The surface that the binder covers on phosphoribosylglycinamide formyltransferase from Kordia is a patchwork of helix ends, loops and a few strand residues, with charged and polar groups scattered among hydrophobic side chains. The binder is a 125-residue nanobody, numbered sequentially along its chain rather than by an antibody scheme. All structures here came from modelling, and all effects on binding were computed from them, not measured.

Target sequence: MKKIMFLVSGNGGTLKFIVEASKLLNTPFEVVAVIADRNCGASDYATQQHIATKIFDFKKDGWQQLSEELQQVQPDIVITTIHKIIPKLVLDLIPDNFINLHYSLLPAFKGFIGMKTVQEAKKKNVQLIGATAHYVNEHVDEGKIISQCVYAVDWNQEITMIYDVIFKNACITLYNALYIIANFETTSGHVEIQHNEKIMYHPPLRFNSQKFNTTFWSKIN

Starting nanobody: EVQLVESGGGLVQPGGSLRLSCAASGFDVDYATMAWFRQAPGKEREGVSGIRVITGRTYYADSVKGRFTISSDNAKNTVYLQMNSLRPEDTAVYYCARLDKNFRNGVRPEDVDYWGKGTLVTVSS

Modelled complex:
């Protein structure tokens, strides 16, 4: 069983995906704590799921409180979607265990948060977009890359559809990163299906992404 | 199936060198925390060195620091322990291990999820 702690600032889509995907695939991942810097959709969802949830003020003593929580919980993996730079002293408490998901093919468009990354790609008329799951160090979006996805984008589509596609593909990219870093016995890679889109995941997926059907995704909303 | 196969042990004179190899299968060394342990006769198994391969962060026990070097070859899915300036007190069975957890200031047997079978190193005049 791998213990996951989430650091959050946003709506909780990624958190919901990890919780529901782990149930669906019966994987040994458990979200044991959610730490937020504010009341947010992620913290509301965590409370509804009976996951230990805390809100820290990182402008005051929040980093000390997080340090104490890390030492108490001893998570195997920390997934951060928090909109703050994590101090090196905090990162060093659980070295090489902090993971971030970024909505670009890093190093391109580093430093942007959430869907702003996609908006910047549109401004530059980028033809290939995707997502990157990477280790966190003290420099924004500069840690070692674990997994990525890439696909061609059609900027003539409605932006909400473009956001929905990158969100789903990014979630799968992050989940593949969790499999890779958990380092379970190697199973056959799985090339993702193409329904009106061609998406490449690398390293190859370590799970059957076709199990994430319309019914599954409806649970994430 | 996870397997760890050590090689490179043997008899060596004090001041000599040996290179131990650990060939891994069933997982990707790049995303692992790997370690070397040793057990001298009548003693507890102790941590010698560790590496978080993807980031290159390493640990060495004080007794071997400056003499031993841990490294990896990702293409061969293999971890190495280069042992220089060997002393009689380095005589032990050396075990390759995969840790279930990342390390901070040491590698501990309780954090190991897979052990190799070991390779004997004897340092003797």

Each variant was made from the best design so far, called the baseline, and compared with it. The starting nanobody could not be placed reliably on the target.

## Variant 1: F27D

F27D, in CDR1, was predicted to weaken binding. It exchanged a large aromatic side chain for a short acidic one. Neither version of the nanobody settled into a dependable position, so no contact accounts for the loss. The starting design remained the baseline.

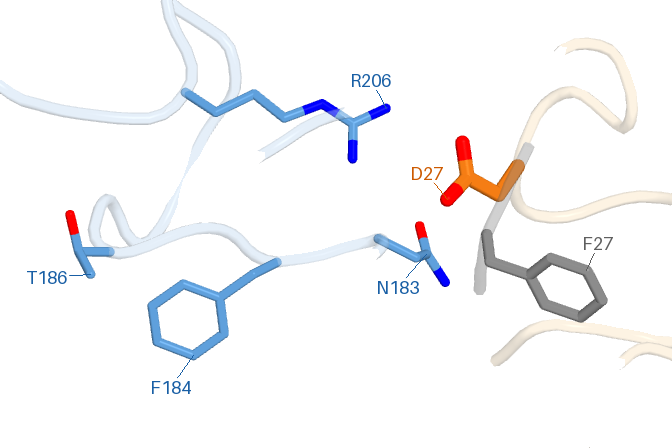
F27D is shown with the old side chain in gray, the new one in orange, and target residues N183, F184, T186 and R206 in blue. Here and below, any dashes link polar atoms that lie close in one sampled model; the description keeps to bonds found in a majority of the models.

## Variant 2: R52K+I54E

With R52K+I54E in CDR2, predicted affinity was lower. The first mutation preserved a positive charge, while the second put a carboxylate in place of a hydrophobic side chain. The placement was still uncertain, and this variant alone could not separate the two effects. The pair was dropped.

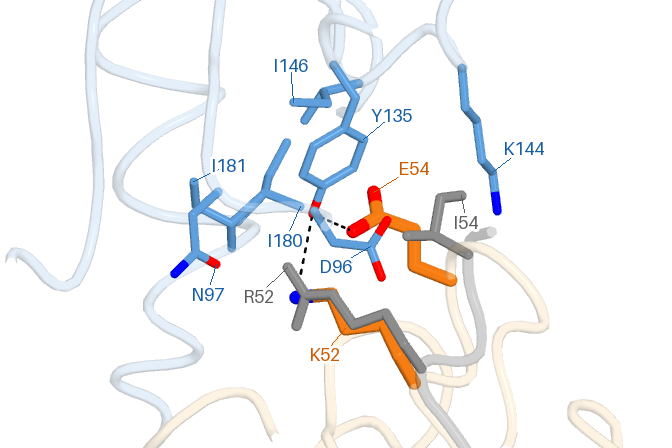
R52K+I54E is shown with nearby target residues, including D96, N97, Y135 and K144.

## Variant 3: F27T

F27T was predicted to be tolerated, with binding about level with the baseline. Again there was no trustworthy interface to inspect. Since small, neutral threonine could stand in for the ring, the trouble with aspartate may have been its charge more than its size. The binder kept F27.

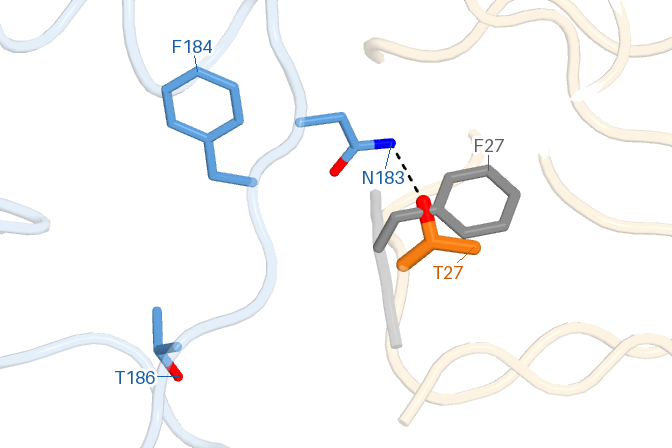
F27T is shown beside target residues N183, F184 and T186.

## Variant 4: R52K

R52K on its own was predicted to strengthen binding. The nanobody now took up a well-defined position, in which its K52 lay against target D96 and Y135 and made a hydrogen bond to Y135. Lysine has the same charge as arginine but a smaller tip, which may fit better between the acid and the aromatic ring.

This result also pointed to I54E as the harmful part of variant 2, since that mutation was the only difference between the two variants. R52K entered the baseline.

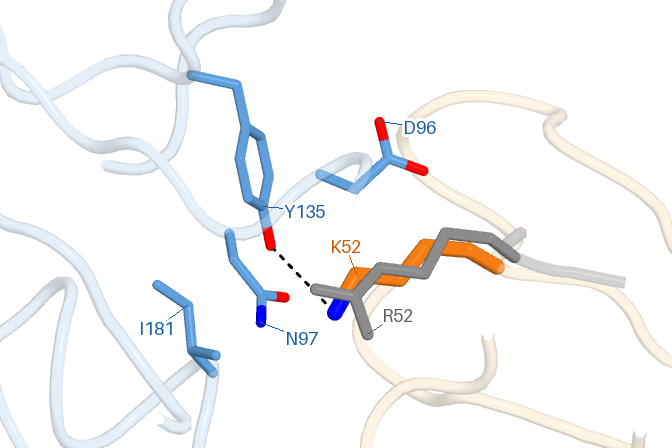
R52K is shown among target residues D96, N97, Y135 and I181.

## Variant 5: A32Q+I54L

A32Q+I54L left predicted affinity essentially unchanged. In CDR1, A32 had only grazed target N183, whereas the longer glutamine made a hydrogen bond to it. In CDR2, I54 had rested on target Y135, and leucine reached K144 as well. The added contacts brought no net gain, and the pair was not adopted.

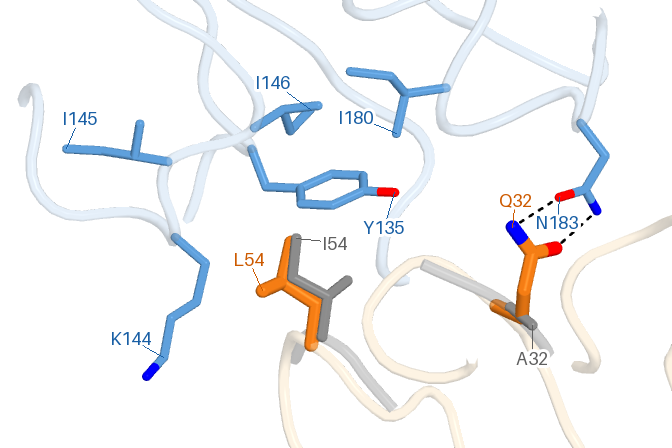
A32Q+I54L is shown with surrounding target residues, including Y135, K144, I180 and N183.

## Variant 6: I54L+N105G

I54L+N105G made the modelled interaction stronger. Where isoleucine had met only target Y135, leucine spread across Y135, K144 and I146. An aromatic ring, a lysine's aliphatic stem and an isoleucine offer a largely nonpolar patch, which would plausibly accommodate leucine or isoleucine better than glutamate.

Position 105, in CDR3, had no lasting contact with the target before or after, although glycine may have let the loop relax. Elsewhere, binder K101 lost its salt bridge to target D76. Neither mutation was tested alone, so the gain belongs to the pair, and both were carried forward.

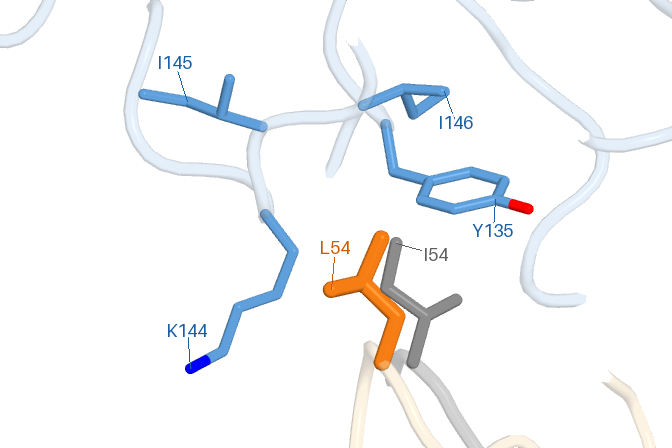
I54L is shown against target residues Y135, K144, I145 and I146.

## Variant 7: D100I

The CDR3 mutation D100I was predicted to be damaging. Both residues made a hydrogen bond to target K2 through their backbone, so the direct contacts do not explain the result. Possibly the aspartate's charge was useful near that lysine, while isoleucine found nothing to lean on in this orientation. The baseline stayed as it was.

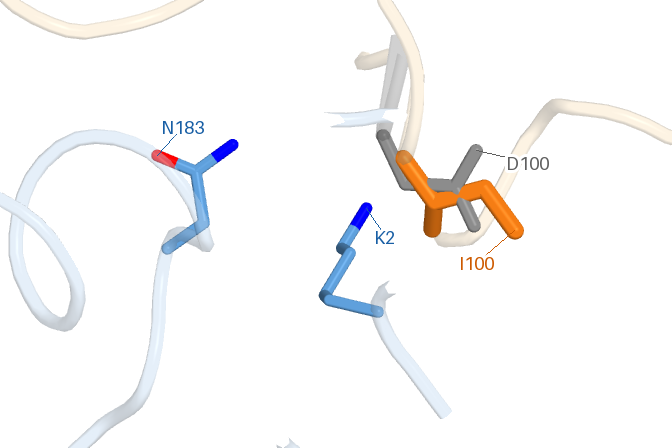
D100I is shown near target residues K2 and N183.

## Variant 8: T55N+K101H+R104Y

Predicted affinity was far lower with T55N+K101H+R104Y. In the baseline, T55 of CDR2 had made a hydrogen bond to target D96 and nestled against D96, Y135 and K144. In CDR3, K101 had brushed target K2 and D76, while R104 had bonded to the backbone of target P75 and lain along I94.

After the mutations, the nanobody no longer had a reliable placement. T55 and R104 had the most contact to lose, which makes their replacement the likelier cause, but no single mutation was isolated. All three were discarded.

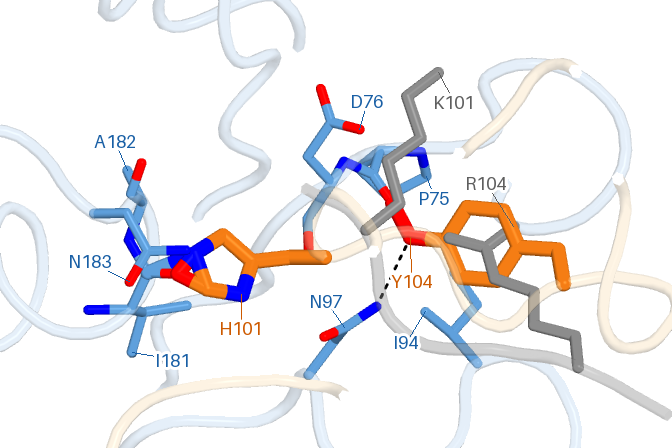
K101H+R104Y is shown with target residues including P75, D76, I94 and N97.

## Variant 9: A32Q+D100I+N102F

A32Q+D100I+N102F was predicted to strengthen binding greatly. The nanobody shifted on the target. Binder A32 had made no consistent contact in the baseline, but Q32 lay against target N183 and formed hydrogen bonds to it and to the backbone of I180. Binder I100 rested on target D76, and its backbone hydrogen bond moved from K2 to N97. At position 102 in CDR3, hydrogen bonds to target N97 and the D96 backbone gave way to a phenyl ring against P95, a common pairing for proline.

Binder K52 picked up hydrogen bonds to the very partners N102 had released, and K101 came against target P75. In exchange, binder Y31 left target P203, L54 left I146, and L99 lost its backbone bond to N183.

D100I had been unfavorable alone and A32Q had been part of a neutral pair, so their value may depend on F102 or on the shifted orientation. All three joined the baseline.

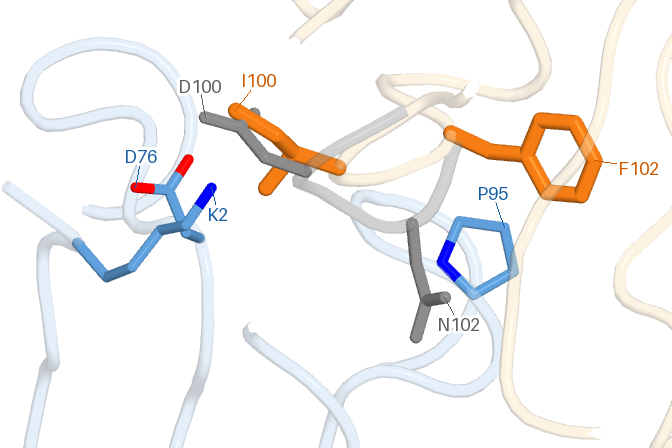
D100I+N102F is shown with target residues K2, D76 and P95, with the old binder laid onto the new pose.

## Variant 10: V107P+P109A

With V107P+P109A in CDR3, the modelled interaction got weaker. Neither position engaged the target steadily in either design, but relocating a proline changes where a loop is rigid, and the effect probably spread from there. Binder F102 came away from target P95, F103 from Q71, and I100 lost its backbone bond to N97. A new salt bridge from binder R57 to target D92, and new I100 contacts with I77 and I181, apparently did not compensate. The mutations were not kept.

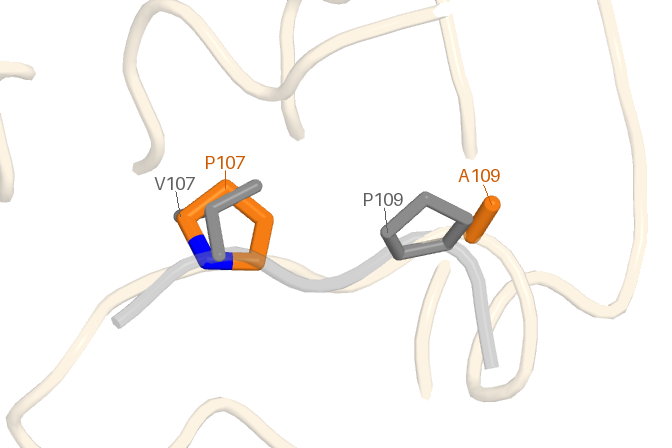
V107P+P109A is shown, with no target residue close enough to be drawn.

## Variant 11: L99V+G106H

L99V+G106H was predicted to be advantageous. These CDR3 positions also lacked persistent target contacts, before and after. Elsewhere, binder Y31 returned to target P203 and I100 reached I181, although binder D111 came close to the similarly charged target D76. The pair may have adjusted the loop so that better nonpolar contact outweighed this repulsion. Both mutations were retained.

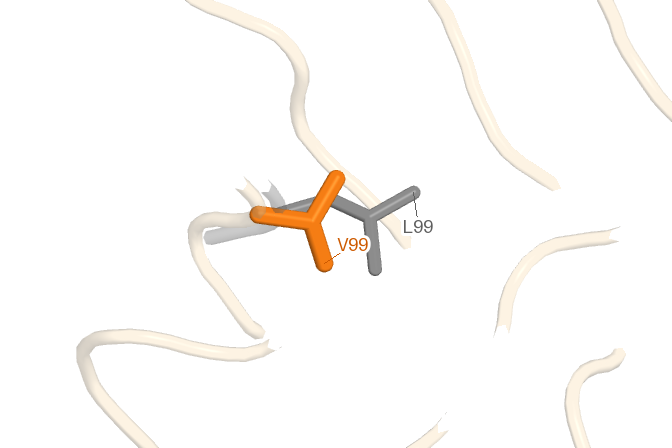
L99V is shown without target residues, as none lies near enough.

## Variant 12: F103L+R104L

F103L+R104L, in CDR3, was predicted to weaken binding severely. The ring of F103 had covered target Q71, Q74 and I94. R104 had lain against target Q71 and L93, with a hydrogen bond to Q71 and a backbone-to-backbone bond with L93.

With leucines at both positions, no dependable binding arrangement emerged. Leucine offers neither a broad flat face nor a side-chain hydrogen bond donor, and either loss could have loosened this part of the interface. The baseline was unchanged.

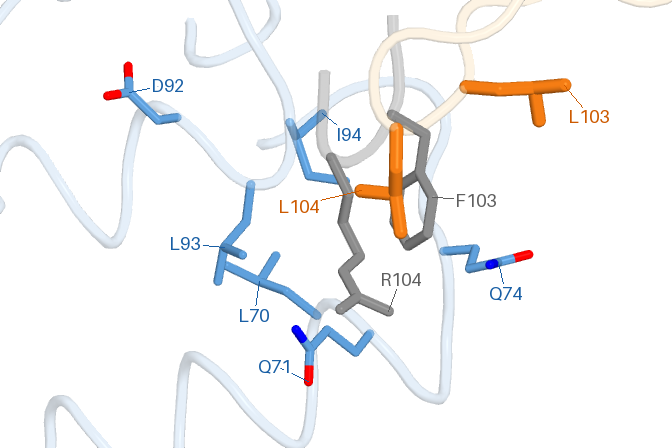
F103L+R104L is shown with target residues including Q71, Q74, L93 and I94.

## Variant 13: G26T+V112A

For G26T+V112A, predicted affinity was higher. Neither position 26 in CDR1 nor position 112 in CDR3 held a contact with the target in either form. The visible change was at binder R98, which left target N183 and formed hydrogen bonds to the backbone of I181 and A182, while approaching the positive charge of K2.

Backbone carbonyls at a helix end are good partners for arginine, so the mutations may have helped indirectly by repositioning R98. Both went into the baseline.

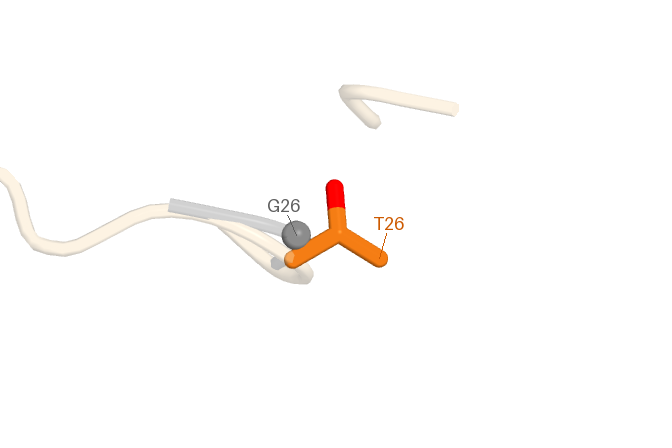
G26T is shown, with no target residue within drawing range.

## Variant 14: Q32A+I100N+D113E

Q32A+I100N+D113E made the modelled interaction weaker. Alanine at binder position 32 lost the hydrogen bond to the target I180 backbone and only skimmed N183. N100 kept the contact with target D76 and the backbone bond to N97, and made a hydrogen bond to K2, but gave up isoleucine's close fit against K2 and I181. E113, in CDR3, preserved the salt bridge that D113 had made to target K2.

Binder Y31 also left target P203, R98 lost its bond to I181, and K101 traded contact with D76 for Q74, while the backbone of E1 gained a bond to target E185. The losses at positions 32 and 100 seem the likelier causes, though neither was isolated. The variant was set aside.

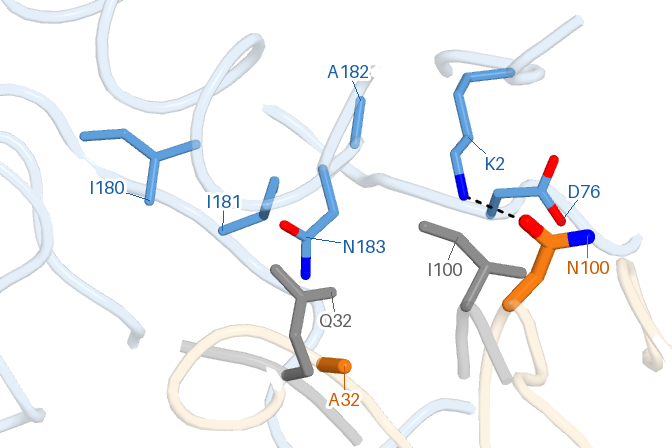
Q32A+I100N is shown with target residues including K2, D76, I180, I181 and N183.

## The resulting design

The best design was variant 13, which carried G26T+A32Q+R52K+I54L+L99V+D100I+N102F+N105G+G106H+V112A. Its predicted affinity was far higher than that of the starting nanobody, and its interface was modelled with confidence.

Final sequence: EVQLVESGGGLVQPGGSLRLSCAASTFDVDYQTMAWFRQAPGKEREGVSGIKVLTGRTYYADSVKGRFTISSDNAKNTVYLQMNSLRPEDTAVYYCARVIKFFRGHVRPEDADYWGKGTLVTVSS

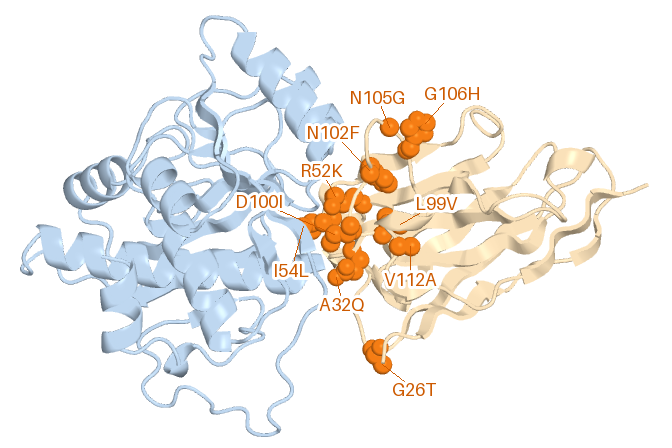
The whole final complex is shown with the target in pale blue, the binder in pale orange, and side chains that differ from the start as orange spheres.

## What this target wants from a binder

In CDR2, the predictions favor lysine at 52, beside target D96, N97 and Y135, and an aliphatic residue at 54, against Y135 and K144. Binder T55 and R57 complete this region with a hydrogen bond and a salt bridge, respectively, to target D96. Only R52K showed a predicted gain on its own, so the other preferences rest partly on combined mutations and modelled contacts.

CDR3 carries much of the interface. The favored arrangement has a hydrophobic residue at 100 reaching target I181, aromatic rings at 102 and 103 against P95 and I94, and arginine at 104 bonding to Q71. Around these, binder K101 and D113 pair with the opposite charges of target D76 and K2. The helix end at target I180 to A182 suits hydrogen bond donors such as binder Q32 and R98, with Y31 lying against target I180 and P203.

The predictions argue against acidic residues at binder positions 27 and 54, against replacing F103 and R104 together with leucine, against T55N+K101H+R104Y, and against moving the CDR3 proline from 109 to 107. Loop positions outside the interface still deserve attention, because mutations there moved predicted affinity in both directions, probably by changing how the contacting residues met the target.